Side-chain changes in an antibody Fv against a clostridial sporulation protein

The target is a sporulation protein from Clostridia, possibly a single domain of it: MRLYDEILKKLGGGESELAAGARYTVLPGRGGYFQGVKTVSEFSPERVILCFRRAVLEIEGCNFTVEKYCDGDLELSGKILCIKLSEG

The starting Fv, numbered sequentially along each chain, is: VH: EVQLVESGGDLVKPGGSLKLSCAASGFTIYNYDMSWVRQTPDKRLEWVATIIPQLDIAYYPDSVKGRFTISRDNAKNTLYLQMSSLKSEDSAMYYCARADNDIPYTASYWGQGTLVTVSA VL: DIVMTQSPSSLTVTAGEKVTMSCTSSQSLYQLFHETNRLTWYQQKPGQPPKVLIYWASNRYSGVPDRFTGSGSGTDFTLTISSVQAEDLAVYYCQNTLNPPLTFGGGTKLELK

The two are predicted to dock like this:
Amino acid sequence: MRLYDEILKKLGGGESELAAGARYTVLPGRGGYFQGVKTVSEFSPERVILCFRRAVLEIEGCNFTVEKYCDGDLELSGKILCIKLSEG
Amino acid sequence: EVQLVESGGDLVKPGGSLKLSCAASGFTIYNYDMSWVRQTPDKRLEWVATIIPQLDIAYYPDSVKGRFTISRDNAKNTLYLQMSSLKSEDSAMYYCARADNDIPYTASYWGQGTLVTVSA
Amino acid sequence: DIVMTQSPSSLTVTAGEKVTMSCTSSQSLYQLFHETNRLTWYQQKPGQPPKVLIYWASNRYSGVPDRFTGSGSGTDFTLTISSVQAEDLAVYYCQNTLNPPLTFGGGTKLELK
């Protein structure tokens, strides 16, 4: 069970659609962890576009690679320089 | 038990095409990094292609990019390598390989290989 | 592309000797997110496919004898066999496993005298 899911359960919100379907943690200089990914619409060493239930993240940086991907959980390796969130 | 069995290697002429298969058992290929690695007659190992678990993302070296395509058929639990515009330098033993999910890109399991010979 | 260079190309040793072989990369293999050096060592015996020995520069894969030791960081890596056995006769390959292209070194052939 993911840590965020445990927190949301304790706050009474753990079983609803989780936070517009997007949750992420950025580790500066190291990469990021993204939960609830529905589609990866672009993936290059400089640019990653992640589609969530009601949001799109545009991630810009360098040296991006997939460290791990399973069931909507993406571990992105590389240097993240910019994240732009667009809600739909 | 994890098993990988390659097939489809053959003698082909330059410019020809060939499709290799790798039948997997003991795991679901959709959920793992799957790769093709070849060994040339001089015993050098060359990475050829990797496909990312659950995504349509694949990587290739420049030497085969645009000529080779890695793909999978999840219903048959089978990995493929479609090769086109074959050259003599593509002659090699082609291995199918799988990584462990906790150790990305490292080929922890290998098949026995299938031989591709490209000659006039 | 990351160039992987192995030396020496071959070694001939007596059983029980300690051997070392090196692998250098043209770029750092250090993965910042996990703080690991993404270098893999493989062993290939005659007539067999390669077999993984060491992952992340220094971690022995399951079933690998403790006489095999990987070390190094960044661009310079070493595989050491503390007391060579007859079954260790093989070609040893290093590979960049940080990110594509996942290039291999040229190999080091180990022979017994």

All structures here, and every verdict on whether a change strengthens, weakens or maintains binding, come from computation rather than measurement.

In the first round, heavy-chain N101D leaves predicted affinity about where it was. Asn101, in CDR-H3, only grazes target Lys68, and aspartate does the same. A carboxylate could pair with a lysine, but no salt bridge forms, and the starting design remains the running best.

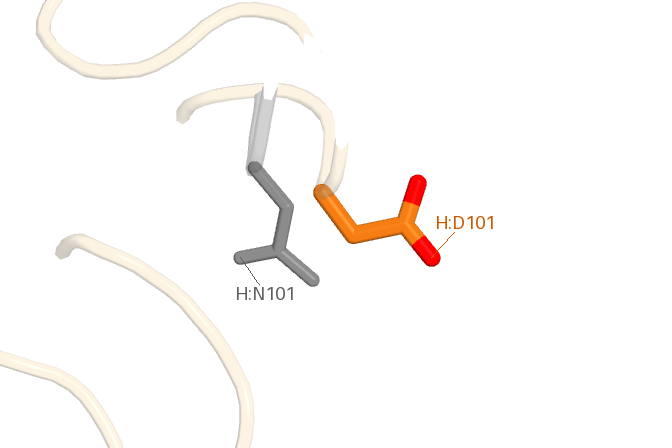
Heavy-chain N101D, with no target residue near enough to draw; close-ups show the old side chain in gray, the new one in orange and target residues in blue. Here and below, any dashes link polar atoms that lie close in one sampled model; a bond that most other predictions lack is treated as absent in the text.

Light-chain F33W+R38K is predicted to destabilize the complex. In CDR-L1, Phe33 lies against target Leu27, Arg30 and Glu75, while Arg38 forms a salt bridge with target Glu67. The variant cannot be placed reliably on the target. Tryptophan may be too bulky, or lysine a poor substitute for arginine's broad guanidinium group, but the effects cannot be separated.

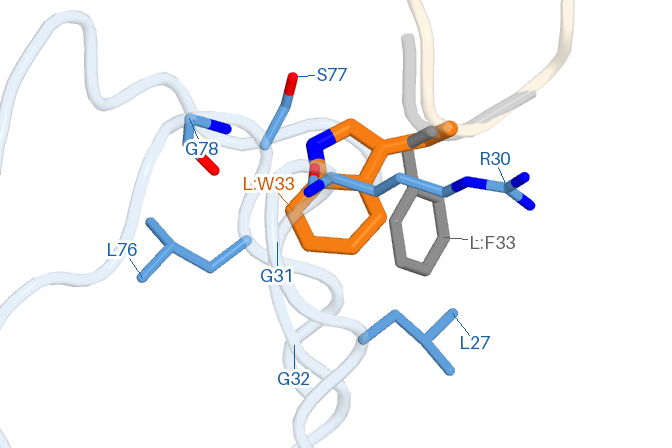
Light-chain F33W, overlaid on the earlier design's pose, near target Leu27, Arg30, Gly31 and Gly32.

With light-chain Q31N+R38H, predicted affinity falls. Gln31 hydrogen-bonds to target Ser77, and asparagine offers the same amide with less reach. Histidine is shorter than Arg38 and mostly uncharged, a poorer partner for target Glu67. Either could matter, though the variant's binding mode is too uncertain to tell.

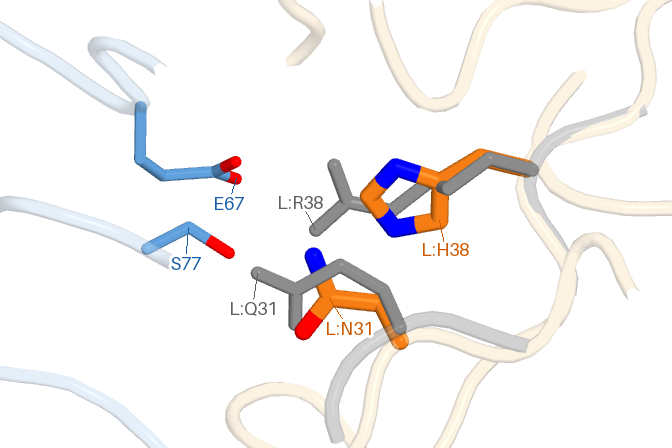
Light-chain Q31N+R38H, overlaid on the earlier design's pose, with target Glu67 and Ser77.

Heavy-chain I57L is computed to be unfavorable. Ile57, in CDR-H2, rests against the ring of target Phe43, and the leucine variant finds no dependable placement. These isomers differ in where they branch, which suggests that shape matters here as well as hydrophobicity.

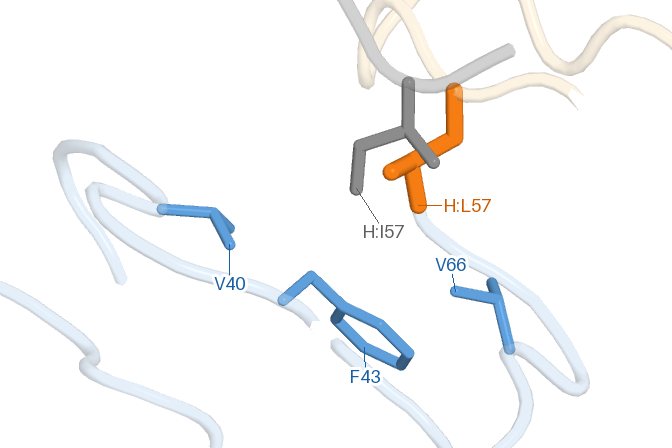
Heavy-chain I57L beside target Val40, Phe43 and Val66.

The light-chain pair Q31V+E35D lowers predicted affinity. Valine cannot make the hydrogen bond from Gln31 to target Ser77, and aspartate shortens Glu35, which only brushes target Arg30. The missing polar group is a plausible cause, but the changes come together and the modelled arrangement is unreliable.

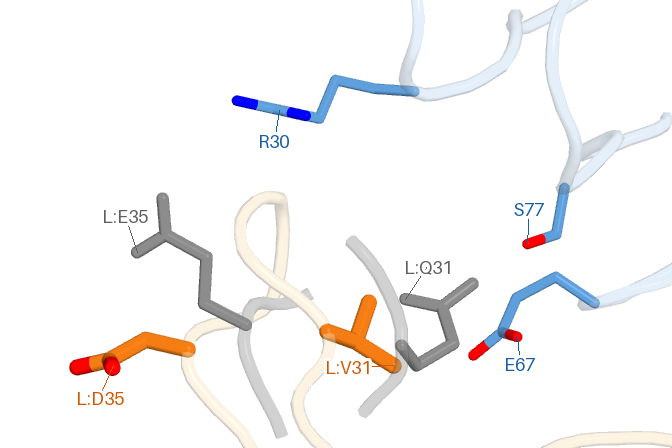
Light-chain Q31V+E35D with target Arg30, Glu67 and Ser77.

Heavy-chain P53A is predicted to stabilize the complex and becomes the running best. Proline and alanine alike make only glancing contact with target Tyr69, so contacts do not explain the gain. Removing the proline ring may let CDR-H2 settle more comfortably, since neighboring Ile52, Gln54 and Leu55 all engage the target.

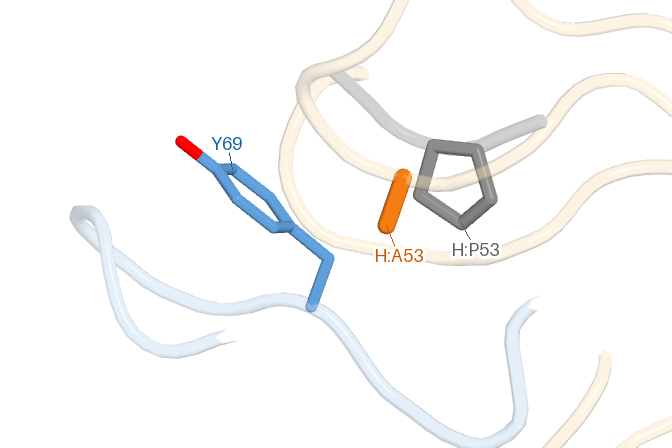
Heavy-chain P53A next to target Tyr69.

Predicted affinity rises with heavy-chain N101R + light-chain L98S, and both changes are carried forward. Arg101 skims target Cys70 as well as the Lys68 that asparagine grazed. Light-chain position 98, in CDR-L3, has no lasting hold on the target as leucine or serine. Elsewhere, light-chain Gln31 gains a hydrogen bond to target Glu67. The benefit may be indirect, and neither change can be credited alone.

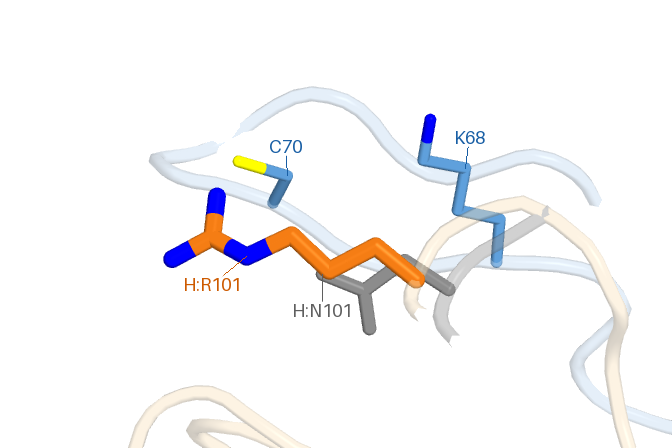
Heavy-chain N101R with target Lys68 and Cys70.

Light-chain L32Q makes no appreciable difference to predicted affinity and is not kept. Glutamine lies along target Arg30 just as leucine does. Arginine has a hydrocarbon stem and a polar tip, which may explain why either kind of neighbor is acceptable.

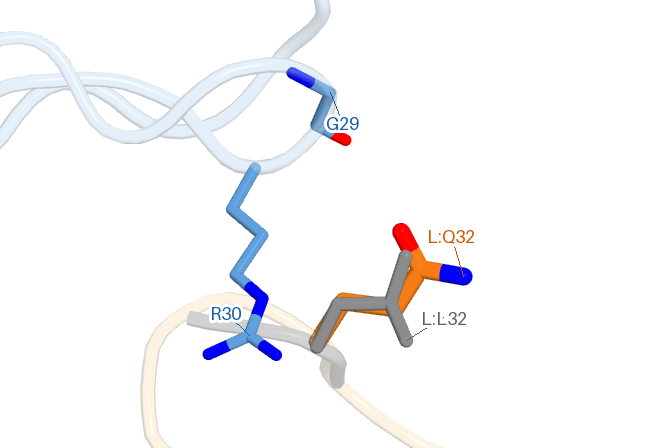
Light-chain L32Q beside target Gly29 and Arg30.

Light-chain F33L+E35I is computed to be roughly neutral, so the running best stands. Phe33 by now contacts target Leu27, Gly31, Gly32 and Glu75. Leucine instead meets target Gly31, Tyr33 and Glu67, and its backbone hydrogen-bonds to that tyrosine. Glu35 has a salt bridge to target Arg30 in the running best, which isoleucine reduces to a faint touch. On the heavy chain, Tyr59 gains contact with target Thr65 and Gln54 loses target Cys70. Gains and losses may be cancelling.

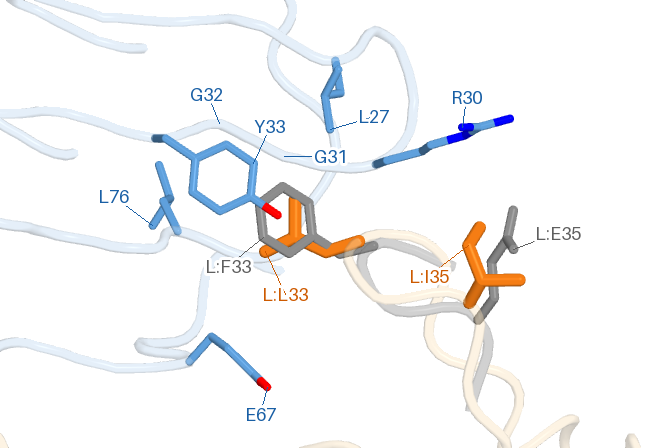
Light-chain F33L+E35I among target Leu27, Arg30, Gly31, Tyr33 and Glu67.

Heavy-chain I52D + light-chain F33N is predicted to destabilize the complex severely. Ile52 sits against target Val66, and Phe33 covers the patch around target Leu27 and Gly31. The variant has no trustworthy placement. Both changes put small polar groups where nonpolar ones made contact, and burying such groups without partners is costly, although their shares of the loss are unknown.

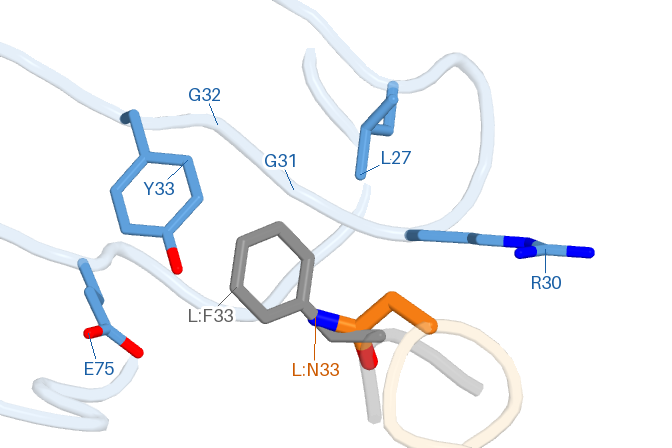
Light-chain F33N, overlaid on the earlier design's pose, near target Leu27, Gly31, Gly32 and Glu75.

Predicted affinity drops with heavy-chain D102Q. The salt bridge from Asp102, in CDR-H3, to target Lys68 becomes a hydrogen bond from a neutral amide. Surrounding contacts also shift: heavy-chain Arg101 gains a salt bridge to target Asp71, while heavy-chain Pro104 and light-chain His34 lose their packing against target Glu67. The new interactions apparently do not make up for those given up, suggesting that the charge at 102 matters.

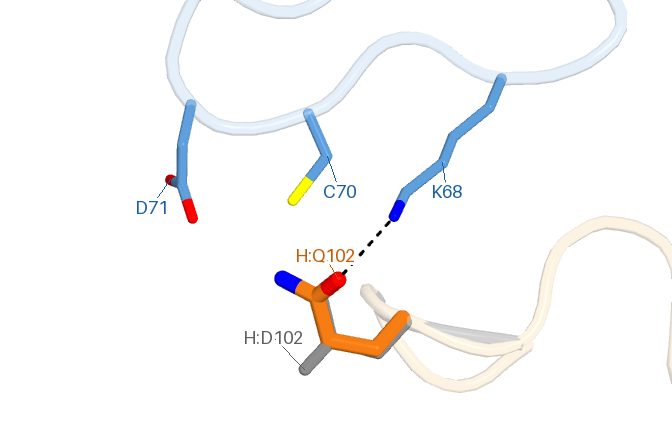
Heavy-chain D102Q, with the old binder overlaid on the new pose, near target Lys68, Cys70 and Asp71.

On its own, light-chain F33L is computed to be favorable, and it joins the running best. Leucine again trades phenylalanine's contacts with target Leu27, Gly32 and Glu75 for target Tyr33 and Glu67, keeping Gly31. The backbone of light-chain Leu32 also gains a hydrogen bond to target Arg30. A smaller nonpolar side chain seems to let the loop seat better. Since the same change brought no gain alongside E35I, that substitution probably cancelled the benefit by removing the salt bridge to target Arg30.

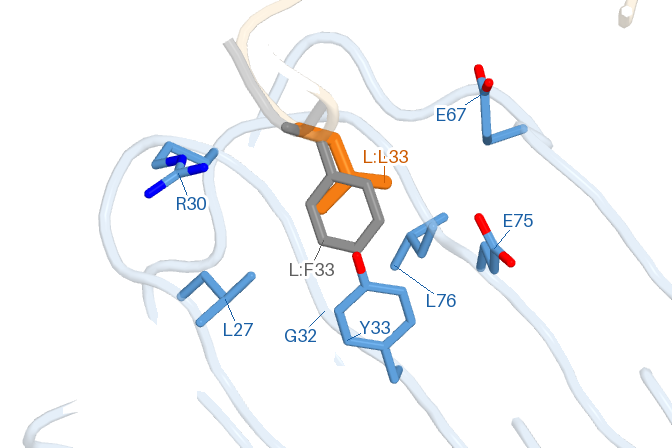
Light-chain F33L with target Leu27, Arg30, Tyr33, Glu67 and Glu75.

Heavy-chain Q54G+Y59H weakens predicted binding. Gln54 lies against target Tyr69 and hydrogen-bonds to both the side chain and backbone of target Asp71, whereas glycine keeps only a trace of contact with Tyr69. Tyr59 hydrogen-bonds to the backbone of target Val66, while histidine leans on target Phe43 instead. Added nonpolar contacts, including heavy-chain Leu55 with target Val66, seem insufficient to replace these polar anchors.

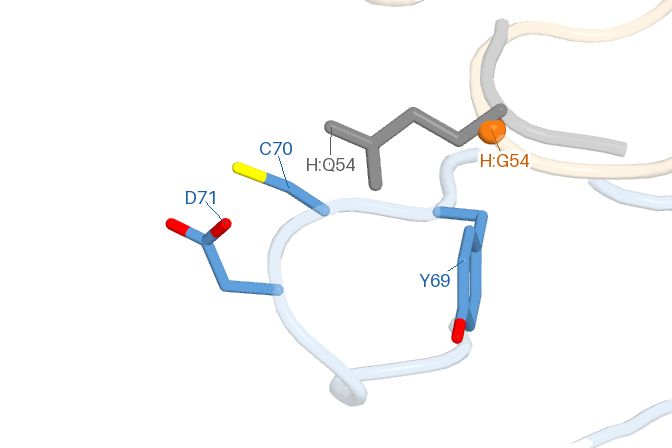
Heavy-chain Q54G with target Tyr69, Cys70 and Asp71.

Heavy-chain R101V preserves predicted affinity, and arginine stays in the running best. Both residues merely graze target Lys68. Aspartate was also neutral here, so the position appears indifferent to charge and size. This hints that L98S contributed to the earlier joint gain, though it is never tested alone.

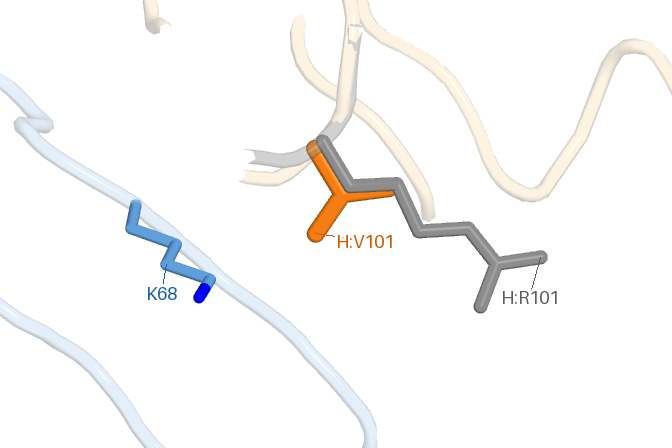
Heavy-chain R101V near target Lys68.

With heavy-chain P104I, predicted affinity falls steeply. Isoleucine contacts target Glu67 just as proline does, so the local contact does not account for the loss. In the light chain, Leu32 loses its backbone hydrogen bond to target Arg30, and Leu33 shifts from target Gly31 to Arg30. Proline may hold CDR-H3 in a shape that lets both chains fit at once.

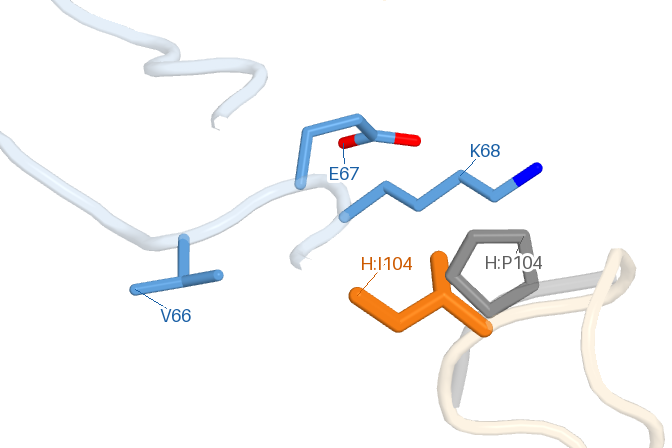
Heavy-chain P104I beside target Val66, Glu67 and Lys68.

Heavy-chain Y59H + light-chain Y30L has little net effect on predicted affinity and is not adopted. His59 only brushes target Phe43, and both it and heavy-chain Tyr105 lack the former hydrogen bonds to the target Val66 backbone. Light-chain position 30 makes no persistent target contact either way, but nearby Leu33 takes over from Leu32 in hydrogen-bonding to target Arg30 through its backbone. Tolerance of Y59H here points to Q54G as the likelier cause of the earlier loss, unless Y30L compensates.

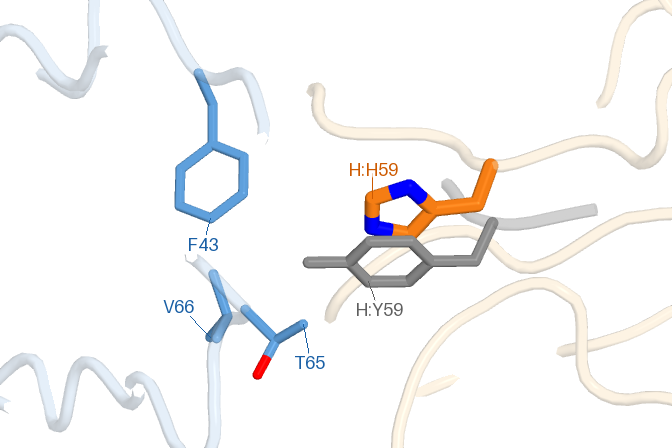
Heavy-chain Y59H with target Phe43, Thr65 and Val66.

Heavy-chain D102G is predicted to destabilize the complex. The salt bridge to target Lys68 disappears, and glycine makes no stable contact in its place. Glycine may also loosen the loop, but the loss with glutamine makes the missing negative charge the simplest shared explanation.

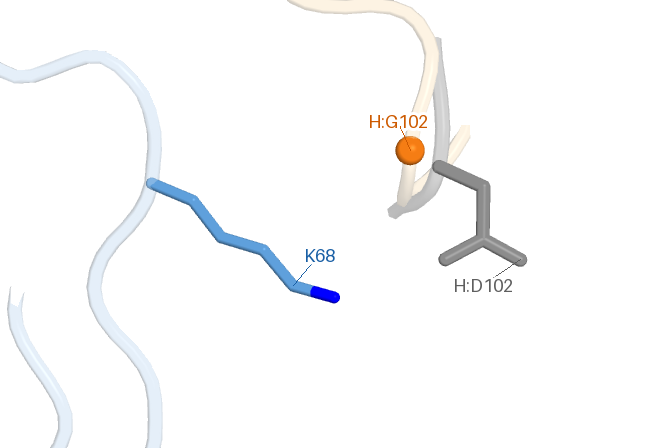
Heavy-chain D102G near target Lys68.

Heavy-chain I57A is computed to be strongly unfavorable. Alanine no longer reaches target Phe43. Heavy-chain Tyr59 picks up contact with that ring and heavy-chain Leu55 with target Val66, without rescuing the design. Taken with the leucine result, this suggests that the site needs both the bulk and the branching of isoleucine.

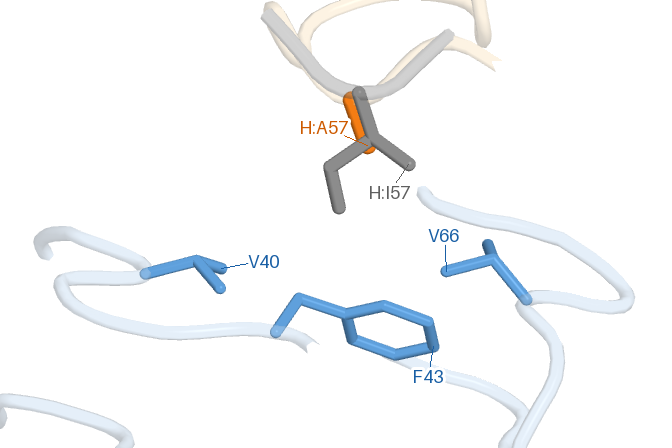
Heavy-chain I57A with target Val40, Phe43 and Val66.

The best design overall carries heavy-chain P53A+N101R and light-chain F33L+L98S. Its predicted affinity is far higher than that of the start, and its interface is modelled with moderate confidence.

Its sequence is: VH: EVQLVESGGDLVKPGGSLKLSCAASGFTIYNYDMSWVRQTPDKRLEWVATIIAQLDIAYYPDSVKGRFTISRDNAKNTLYLQMSSLKSEDSAMYYCARADRDIPYTASYWGQGTLVTVSA VL: DIVMTQSPSSLTVTAGEKVTMSCTSSQSLYQLLHETNRLTWYQQKPGQPPKVLIYWASNRYSGVPDRFTGSGSGTDFTLTISSVQAEDLAVYYCQNTSNPPLTFGGGTKLELK

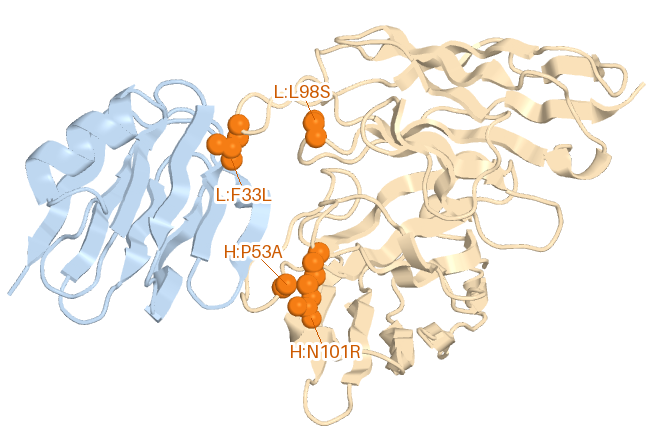
The final complex, with the target in pale blue, the binder in pale orange and side chains that differ from the start as orange spheres.

Against this target, the predictions favor nonpolar CDR-H2 side chains over a patch of strand residues: heavy-chain Ile57 on target Phe43, Ile52 on target Val66, and Leu55 on target Val40 and Tyr69. Of these, Ile57 has the most direct support. Alanine is preferred to proline at heavy-chain 53, whereas proline is strongly preferred to isoleucine at heavy-chain 104. On the light chain, position 33 does best with a medium-sized nonpolar leucine against target Gly31, Tyr33 and Glu67.

Around this packing, the predictions favor complementary charges and hydrogen bonds. Heavy-chain Asp102 pairs with target Lys68, light-chain Glu35 with target Arg30, and light-chain Arg38 with target Glu67. Heavy-chain Gln54 reaches target Asp71, heavy-chain Tyr59 and Tyr105 the target Val66 backbone, and light-chain Gln31 and His34 target Glu67 and Glu75, respectively. Apart from Asp102, these residues were changed only in combination or not at all, so their individual worth is less certain.

Heavy-chain 101 and light-chain 32 appear tolerant. The predictions argue against shrinking or reshaping heavy-chain Ile57, neutralizing Asp102 or giving up Pro104. More tentatively, they also discourage shortening the polar side chains that reach the target and placing small polar groups on its nonpolar patches.